# Side-chain requirements of a minibinder for a RelE/StbE family toxin

A binder for this site on a RelE/StbE family addiction module toxin has to cover a mostly helical surface where aliphatic and aromatic side chains lie among glutamines and glutamates. Nonpolar groups must fit closely, while polar groups need a partner or access to water. A 78-residue minibinder was varied against this site one substitution at a time. All effects on binding described here, like the structures behind them, were computed by a predictive model and not measured in a laboratory.

Target sequence: MAYEIIWQPRATNAAVRFLQEDPQGLAAVYEAVDALGEDPRPRGSFAFGSTDIRRLHVGDYRVLYVIEEAVIRIIVTSLGRVPG

Starting binder sequence: SNETFLEVLKKFVEGPKEGVKKVINFLKEEVKKGNFEKTERELKEFIKEQKKKGASREIITFLKFLLHLLRQFYAEKQ

Predicted structure:
């Protein structure tokens, strides 16, 4: 069973902004986030505070997300871009 | 505006930077109006047509992201 992916408004708004600035980078972000459905803890993902809160690295982007194991769901909480 | 969904999608493909906010707002409004099934079908058909035309992986990925958001907006309404 694949995890359901939910984008919170904060993350969606950031995605819209980054699409306007960097279409290629945002496409890579969506592909990587979509893949979380089959693999919630991929190699480019790291624990962020607790075991269920993760940070996914995609190029210059960092995707903060929460894994809700009991309901097989992933909540994308924020999306940021770092200088390097 | 009285633009059709197809016209909005074509503009998005031609200039994603300029069209993304408009498309997302259009999707939200179509769900609000009760047009989910029609909108989903049209977007899926558009994706098929863009693949046949050789649209870039980036464009196809973004159209799939829009389809994901449309489904999410519908689920949130329920």

Each variant was compared with the parent sequence, meaning the best design up to that point.

## The nonpolar centre and its borders

Substituting binder Phe65 to Tyr, in helix 4, lowered predicted affinity sharply. The phenylalanine had rested against target Trp7, Ala15 and Tyr30, whereas the variant could not be placed reliably. The added hydroxyl may have lacked room or a partner in this nonpolar recess.

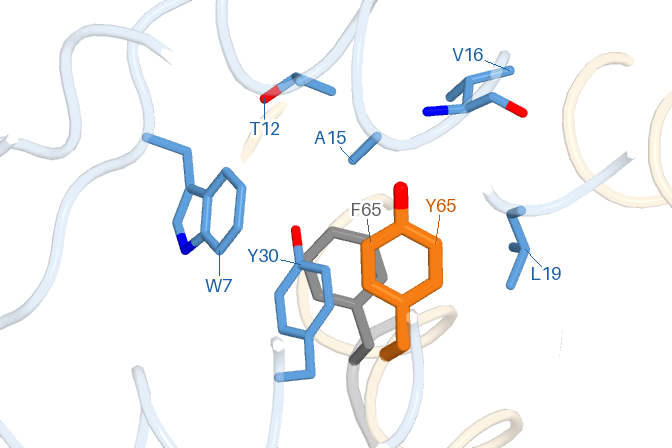
Binder Phe65 (gray) to Tyr (orange), with target Trp7, Ala15, Leu19 and Tyr30 among the residues in blue. The close-ups each come from a single predicted structure, whose polar contacts are dashed; the discussion ignores those that don't recur across predictions.

In binder helix 2, Lys17 to Tyr was expected to hurt binding greatly. The lysine had contacted target Gln20 and Pro23, with a backbone hydrogen bond to Gln20. No dependable complex emerged with tyrosine, suggesting that a rigid ring fitted less well than a flexible chain.

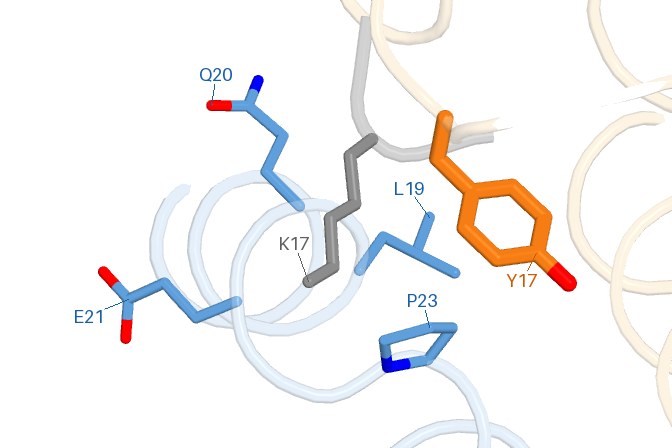
Binder Lys17 to Tyr, beside target Gln20, Glu21 and Pro23.

Binder Phe65 to Met left predicted affinity about the same and was not retained. Of the ring's target partners, methionine kept Tyr30 but lost Trp7 and Ala15, and binder Phe12 parted from target Leu19. Given the tyrosine result, nonpolar character seemed to matter more here than aromaticity.

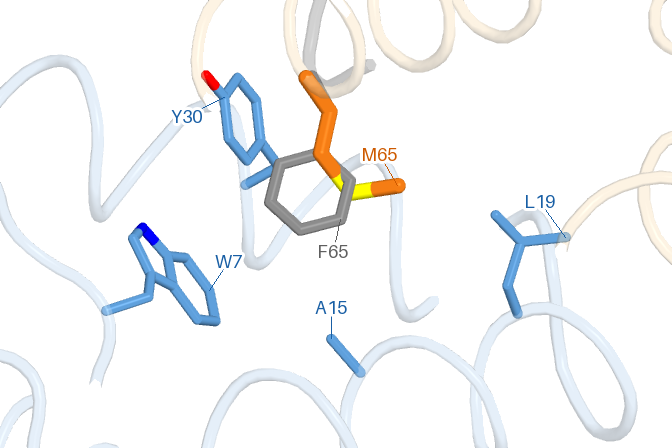
Binder Phe65 to Met, with target Trp7, Ala15, Leu19 and Tyr30.

Predicted affinity fell steeply with Leu69 to Asn in binder helix 4. Leucine had lain against target Thr12, and the variant's position was uncertain. An amide is costly to remove from water, which may explain the loss.

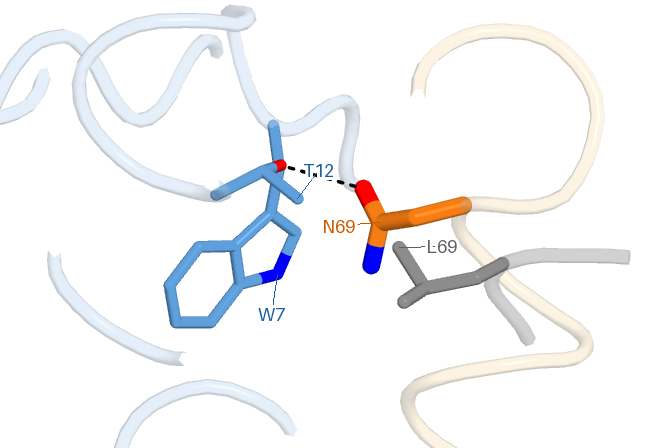
Binder Leu69 to Asn, near target Trp7 and Thr12.

The adjacent substitution, binder His68 to Tyr, caused a large drop in predicted affinity. Histidine had touched target Ile5 and hydrogen-bonded to its backbone. The longer tyrosine perhaps could not reproduce that geometry, although no trustworthy arrangement was available to check.

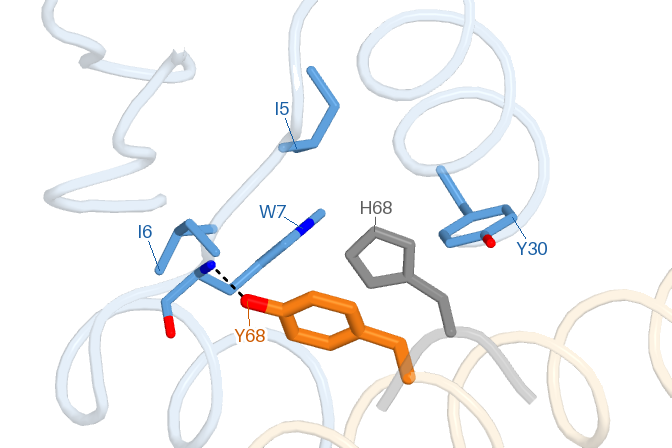
Binder His68 to Tyr, with target Ile5, Ile6, Trp7 and Tyr30.

Lys64 to Ile, also in binder helix 4, was expected to hurt severely. Lysine had only grazed target Tyr30, yet the variant had no convincing placement. So slight a contact did not explain the result.

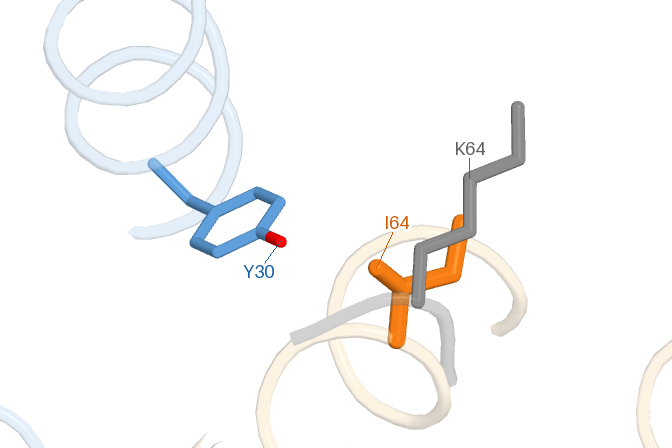
Binder Lys64 to Ile, next to target Tyr30.

With Phe12 to Val in binder helix 1, predicted affinity fell. The ring had reached target Leu19, and the binding mode became uncertain without it. Valine was probably too short to span that distance.

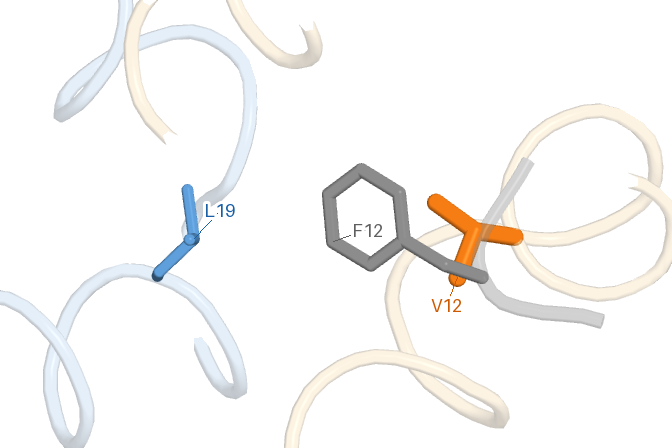
Binder Phe12 to Val, opposite target Leu19.

Phe62 to Leu, in binder helix 4, raised predicted affinity greatly and gave a new parent sequence. Leucine met the same target residues as phenylalanine: Leu19, Pro23 and Ala27. Elsewhere, binder Pro16 gained contact with target Pro23 and binder Phe65 with target Leu26, while binder Glu58 and Leu69 lost target Ala27 and Thr12, respectively. The smaller side chain may have let the surrounding helices settle more closely.

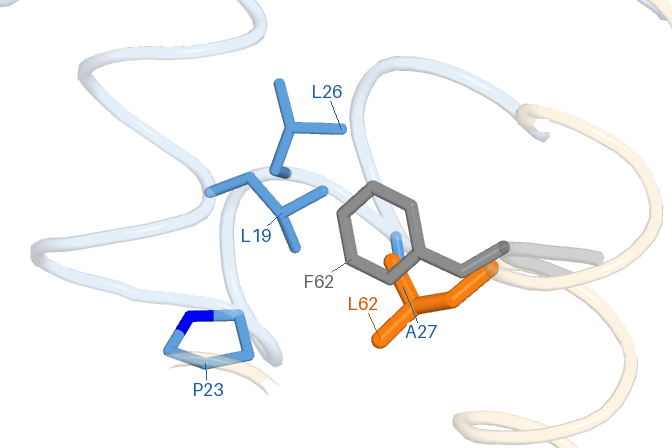
Binder Phe62 to Leu, with target Leu19, Pro23, Leu26 and Ala27.

## The flanks near target Gln20 and Tyr30

Lys21 to Arg, in binder helix 2, made little difference to predicted affinity and was set aside. Both cationic side chains merely brushed target Gln20, consistent with a peripheral role.

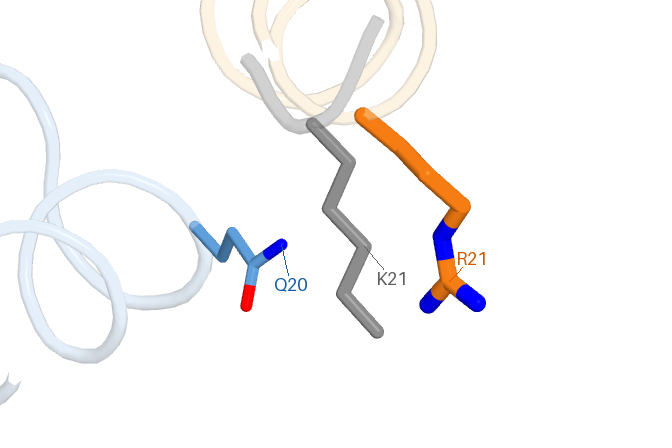
Binder Lys21 to Arg, near target Gln20.

Binder Lys64 to Phe reduced predicted affinity drastically. Where lysine had skimmed target Tyr30, the ring pressed against Tyr30 and Glu31, and the binder shifted. Binder Lys51 formed a salt bridge with target Glu31, binder Arg57 met target Gln24, and binder Thr61 hydrogen-bonded to the backbone of target Pro23. However, binder Pro16 and Lys17 left target Pro23, and binder Val20 left target Leu19. The new interactions apparently could not compensate for loosening helix 2.

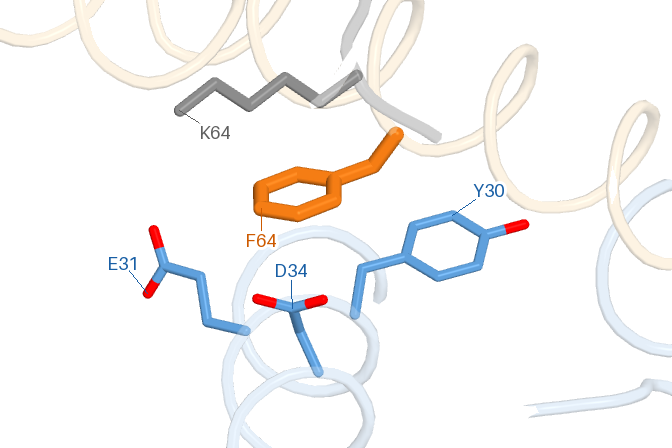
Binder Lys64 to Phe, with target Tyr30, Glu31 and Asp34.

## Along the target helix from Pro9 to Gln20

Gln72 to Phe, late in binder helix 4, was expected to help binding and was carried forward. Glutamine had hydrogen-bonded to the backbone of target Trp7, whereas phenylalanine lay against target Pro9 and Thr12. Covering the proline ring and threonine methyl group plausibly outweighed a bond for which water competes.

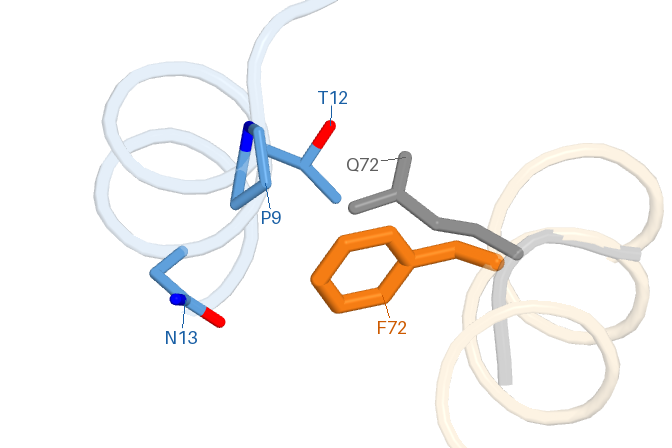
Binder Gln72 to Phe, with the old binder overlaid on the new pose near target Pro9, Thr12 and Asn13.

Predicted affinity rose with Val20 to Ala in binder helix 2, and this substitution also entered the parent sequence. Alanine preserved valine's contacts with target Leu19 and Gln20. In addition, binder Phe12 regained target Leu19, a contact that had lapsed, and binder Ile24 engaged target Val16 and Leu19. Removing bulk probably let these neighbours approach, and alanine's preference for helices may have contributed.

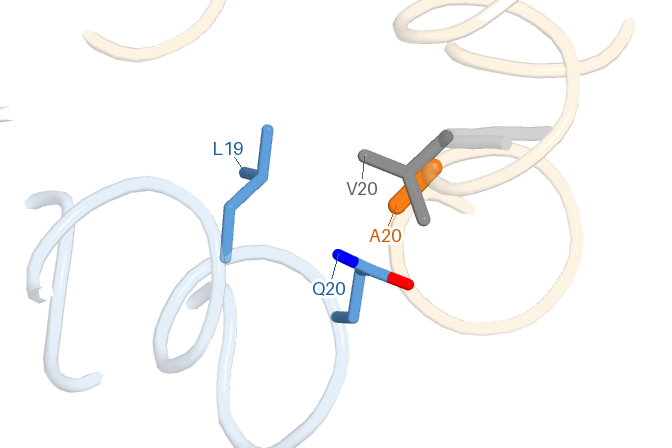
Binder Val20 to Ala, facing target Leu19 and Gln20.

## The edges of the interface

Arg57 to Ser, in binder helix 4, had essentially no effect on predicted affinity, so arginine stayed. It had formed a salt bridge with target Glu31, while serine made no persistent contact with the target. The ion pair evidently added little, as is common near solvent.

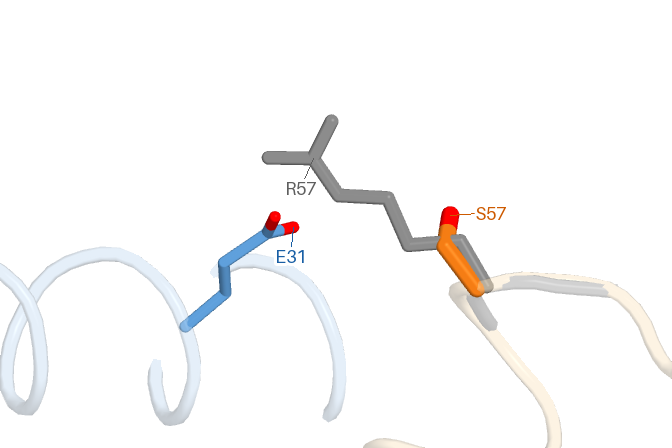
Binder Arg57 to Ser, beside target Glu31.

Binder Glu58 to Thr was expected neither to help nor to hurt, and was not adopted. Contact with target Gln24 gave way to a glancing approach to Ala27, and binder Lys17 picked up target Glu21. These small changes may have offset one another.

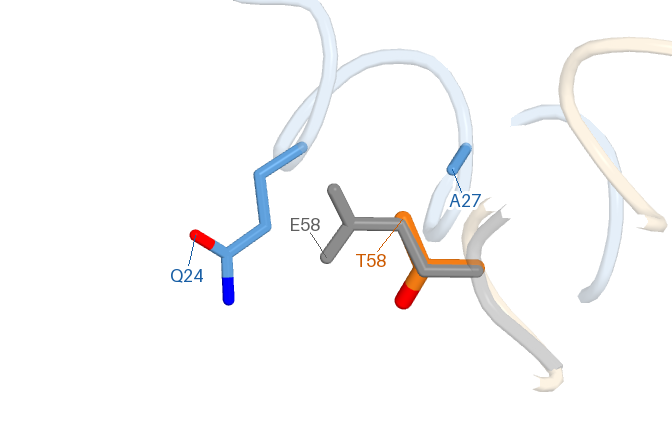
Binder Glu58 to Thr, with target Gln24 and Ala27.

Predicted affinity held steady with binder Phe72 to His, leaving the parent sequence unchanged. Phenylalanine by then contacted target Asn13 as well as Pro9 and Thr12. Histidine kept the latter pair and hydrogen-bonded to Asn13, suggesting that either flat ring could cover this patch.

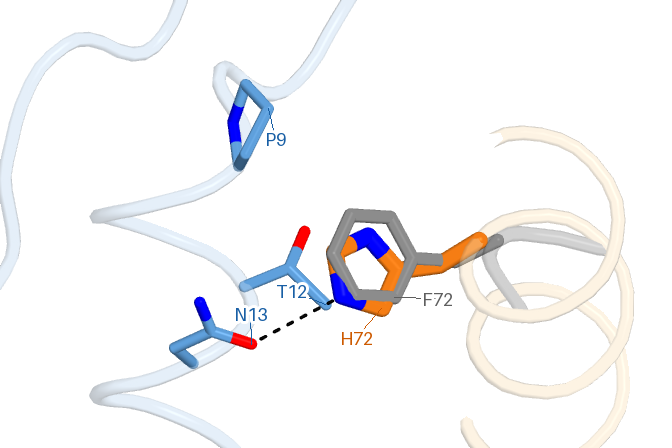
Binder Phe72 to His, with target Pro9, Thr12 and Asn13.

Thr61 to Ile, in binder helix 4, roughly matched the parent sequence in predicted affinity and was not kept. Isoleucine retained threonine's contacts with target Ala27 and Tyr30 and added Glu31, but binder Arg57 no longer lay against that glutamate. One contact seemed simply to replace another.

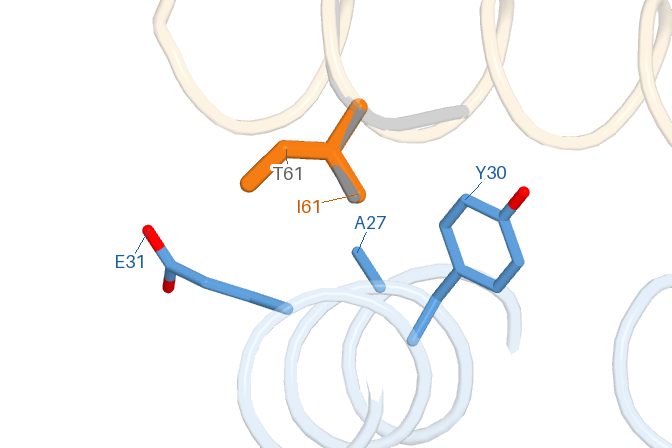
Binder Thr61 to Ile, near target Ala27, Tyr30 and Glu31.

Ile24 to Thr, in binder helix 2, scarcely altered predicted affinity, and isoleucine remained. Its packing against target Val16, Leu19 and Gln20 dwindled with threonine to faint contact with Val16 and Leu19. The contacts did not explain why this loss was tolerated.

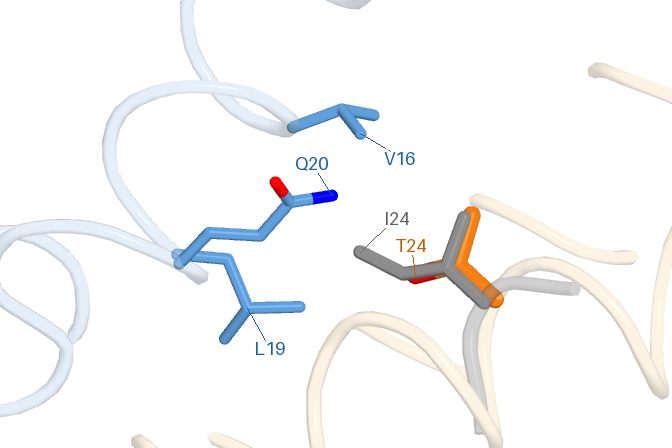
Binder Ile24 to Thr, opposite target Val16, Leu19 and Gln20.

## The interface as a whole

The best design combined Phe62 to Leu, Gln72 to Phe and Val20 to Ala. Its predicted affinity was far above that of the starting binder, and its interface was modelled with confidence.

Final binder sequence: SNETFLEVLKKFVEGPKEGAKKVINFLKEEVKKGNFEKTERELKEFIKEQKKKGASREIITLLKFLLHLLRFFYAEKQ

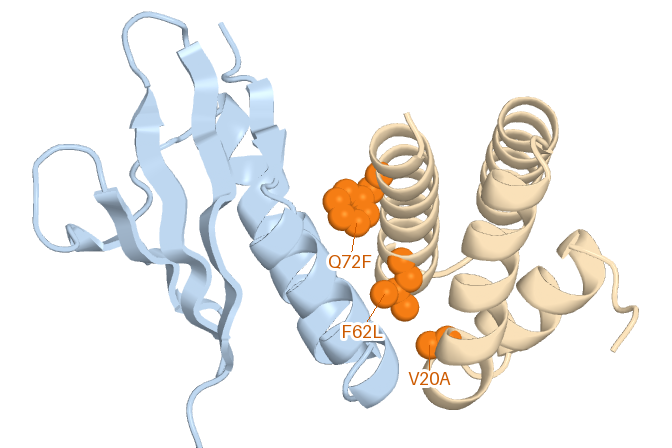
The final complex, with the target in pale blue, the binder in pale orange and the substituted Ala20, Leu62 and Phe72 side chains as orange spheres.

The predictions favoured a nonpolar centre with side chains of well-matched size. Binder Phe65 lay at its heart, finally contacting target Ala15, Val16, Leu19, Leu26 and Tyr30, and methionine was tolerated there in the starting design. Nearby, smaller residues were preferred: binder Leu62 against target Pro23 and Ala27, and binder Ala20 against target Leu19 and Gln20. Binder position 72 was best served by a ring, either phenylalanine or histidine, over target Pro9 and Thr12. Binder Phe12, Lys17, His68 and Leu69 each outperformed the only alternative tried, whereas positions 21, 24, 57, 58 and 61 accepted their substitutions without a clear effect.

The predictions disfavoured added polarity at binder positions 65 and 69, tyrosine at 17 and 68, a short side chain at 12, and isoleucine or phenylalanine in place of Lys64. Overall, they favoured keeping binder helices 2 and 4 seated together around target Leu19 and Pro23 over gaining contacts at the margins.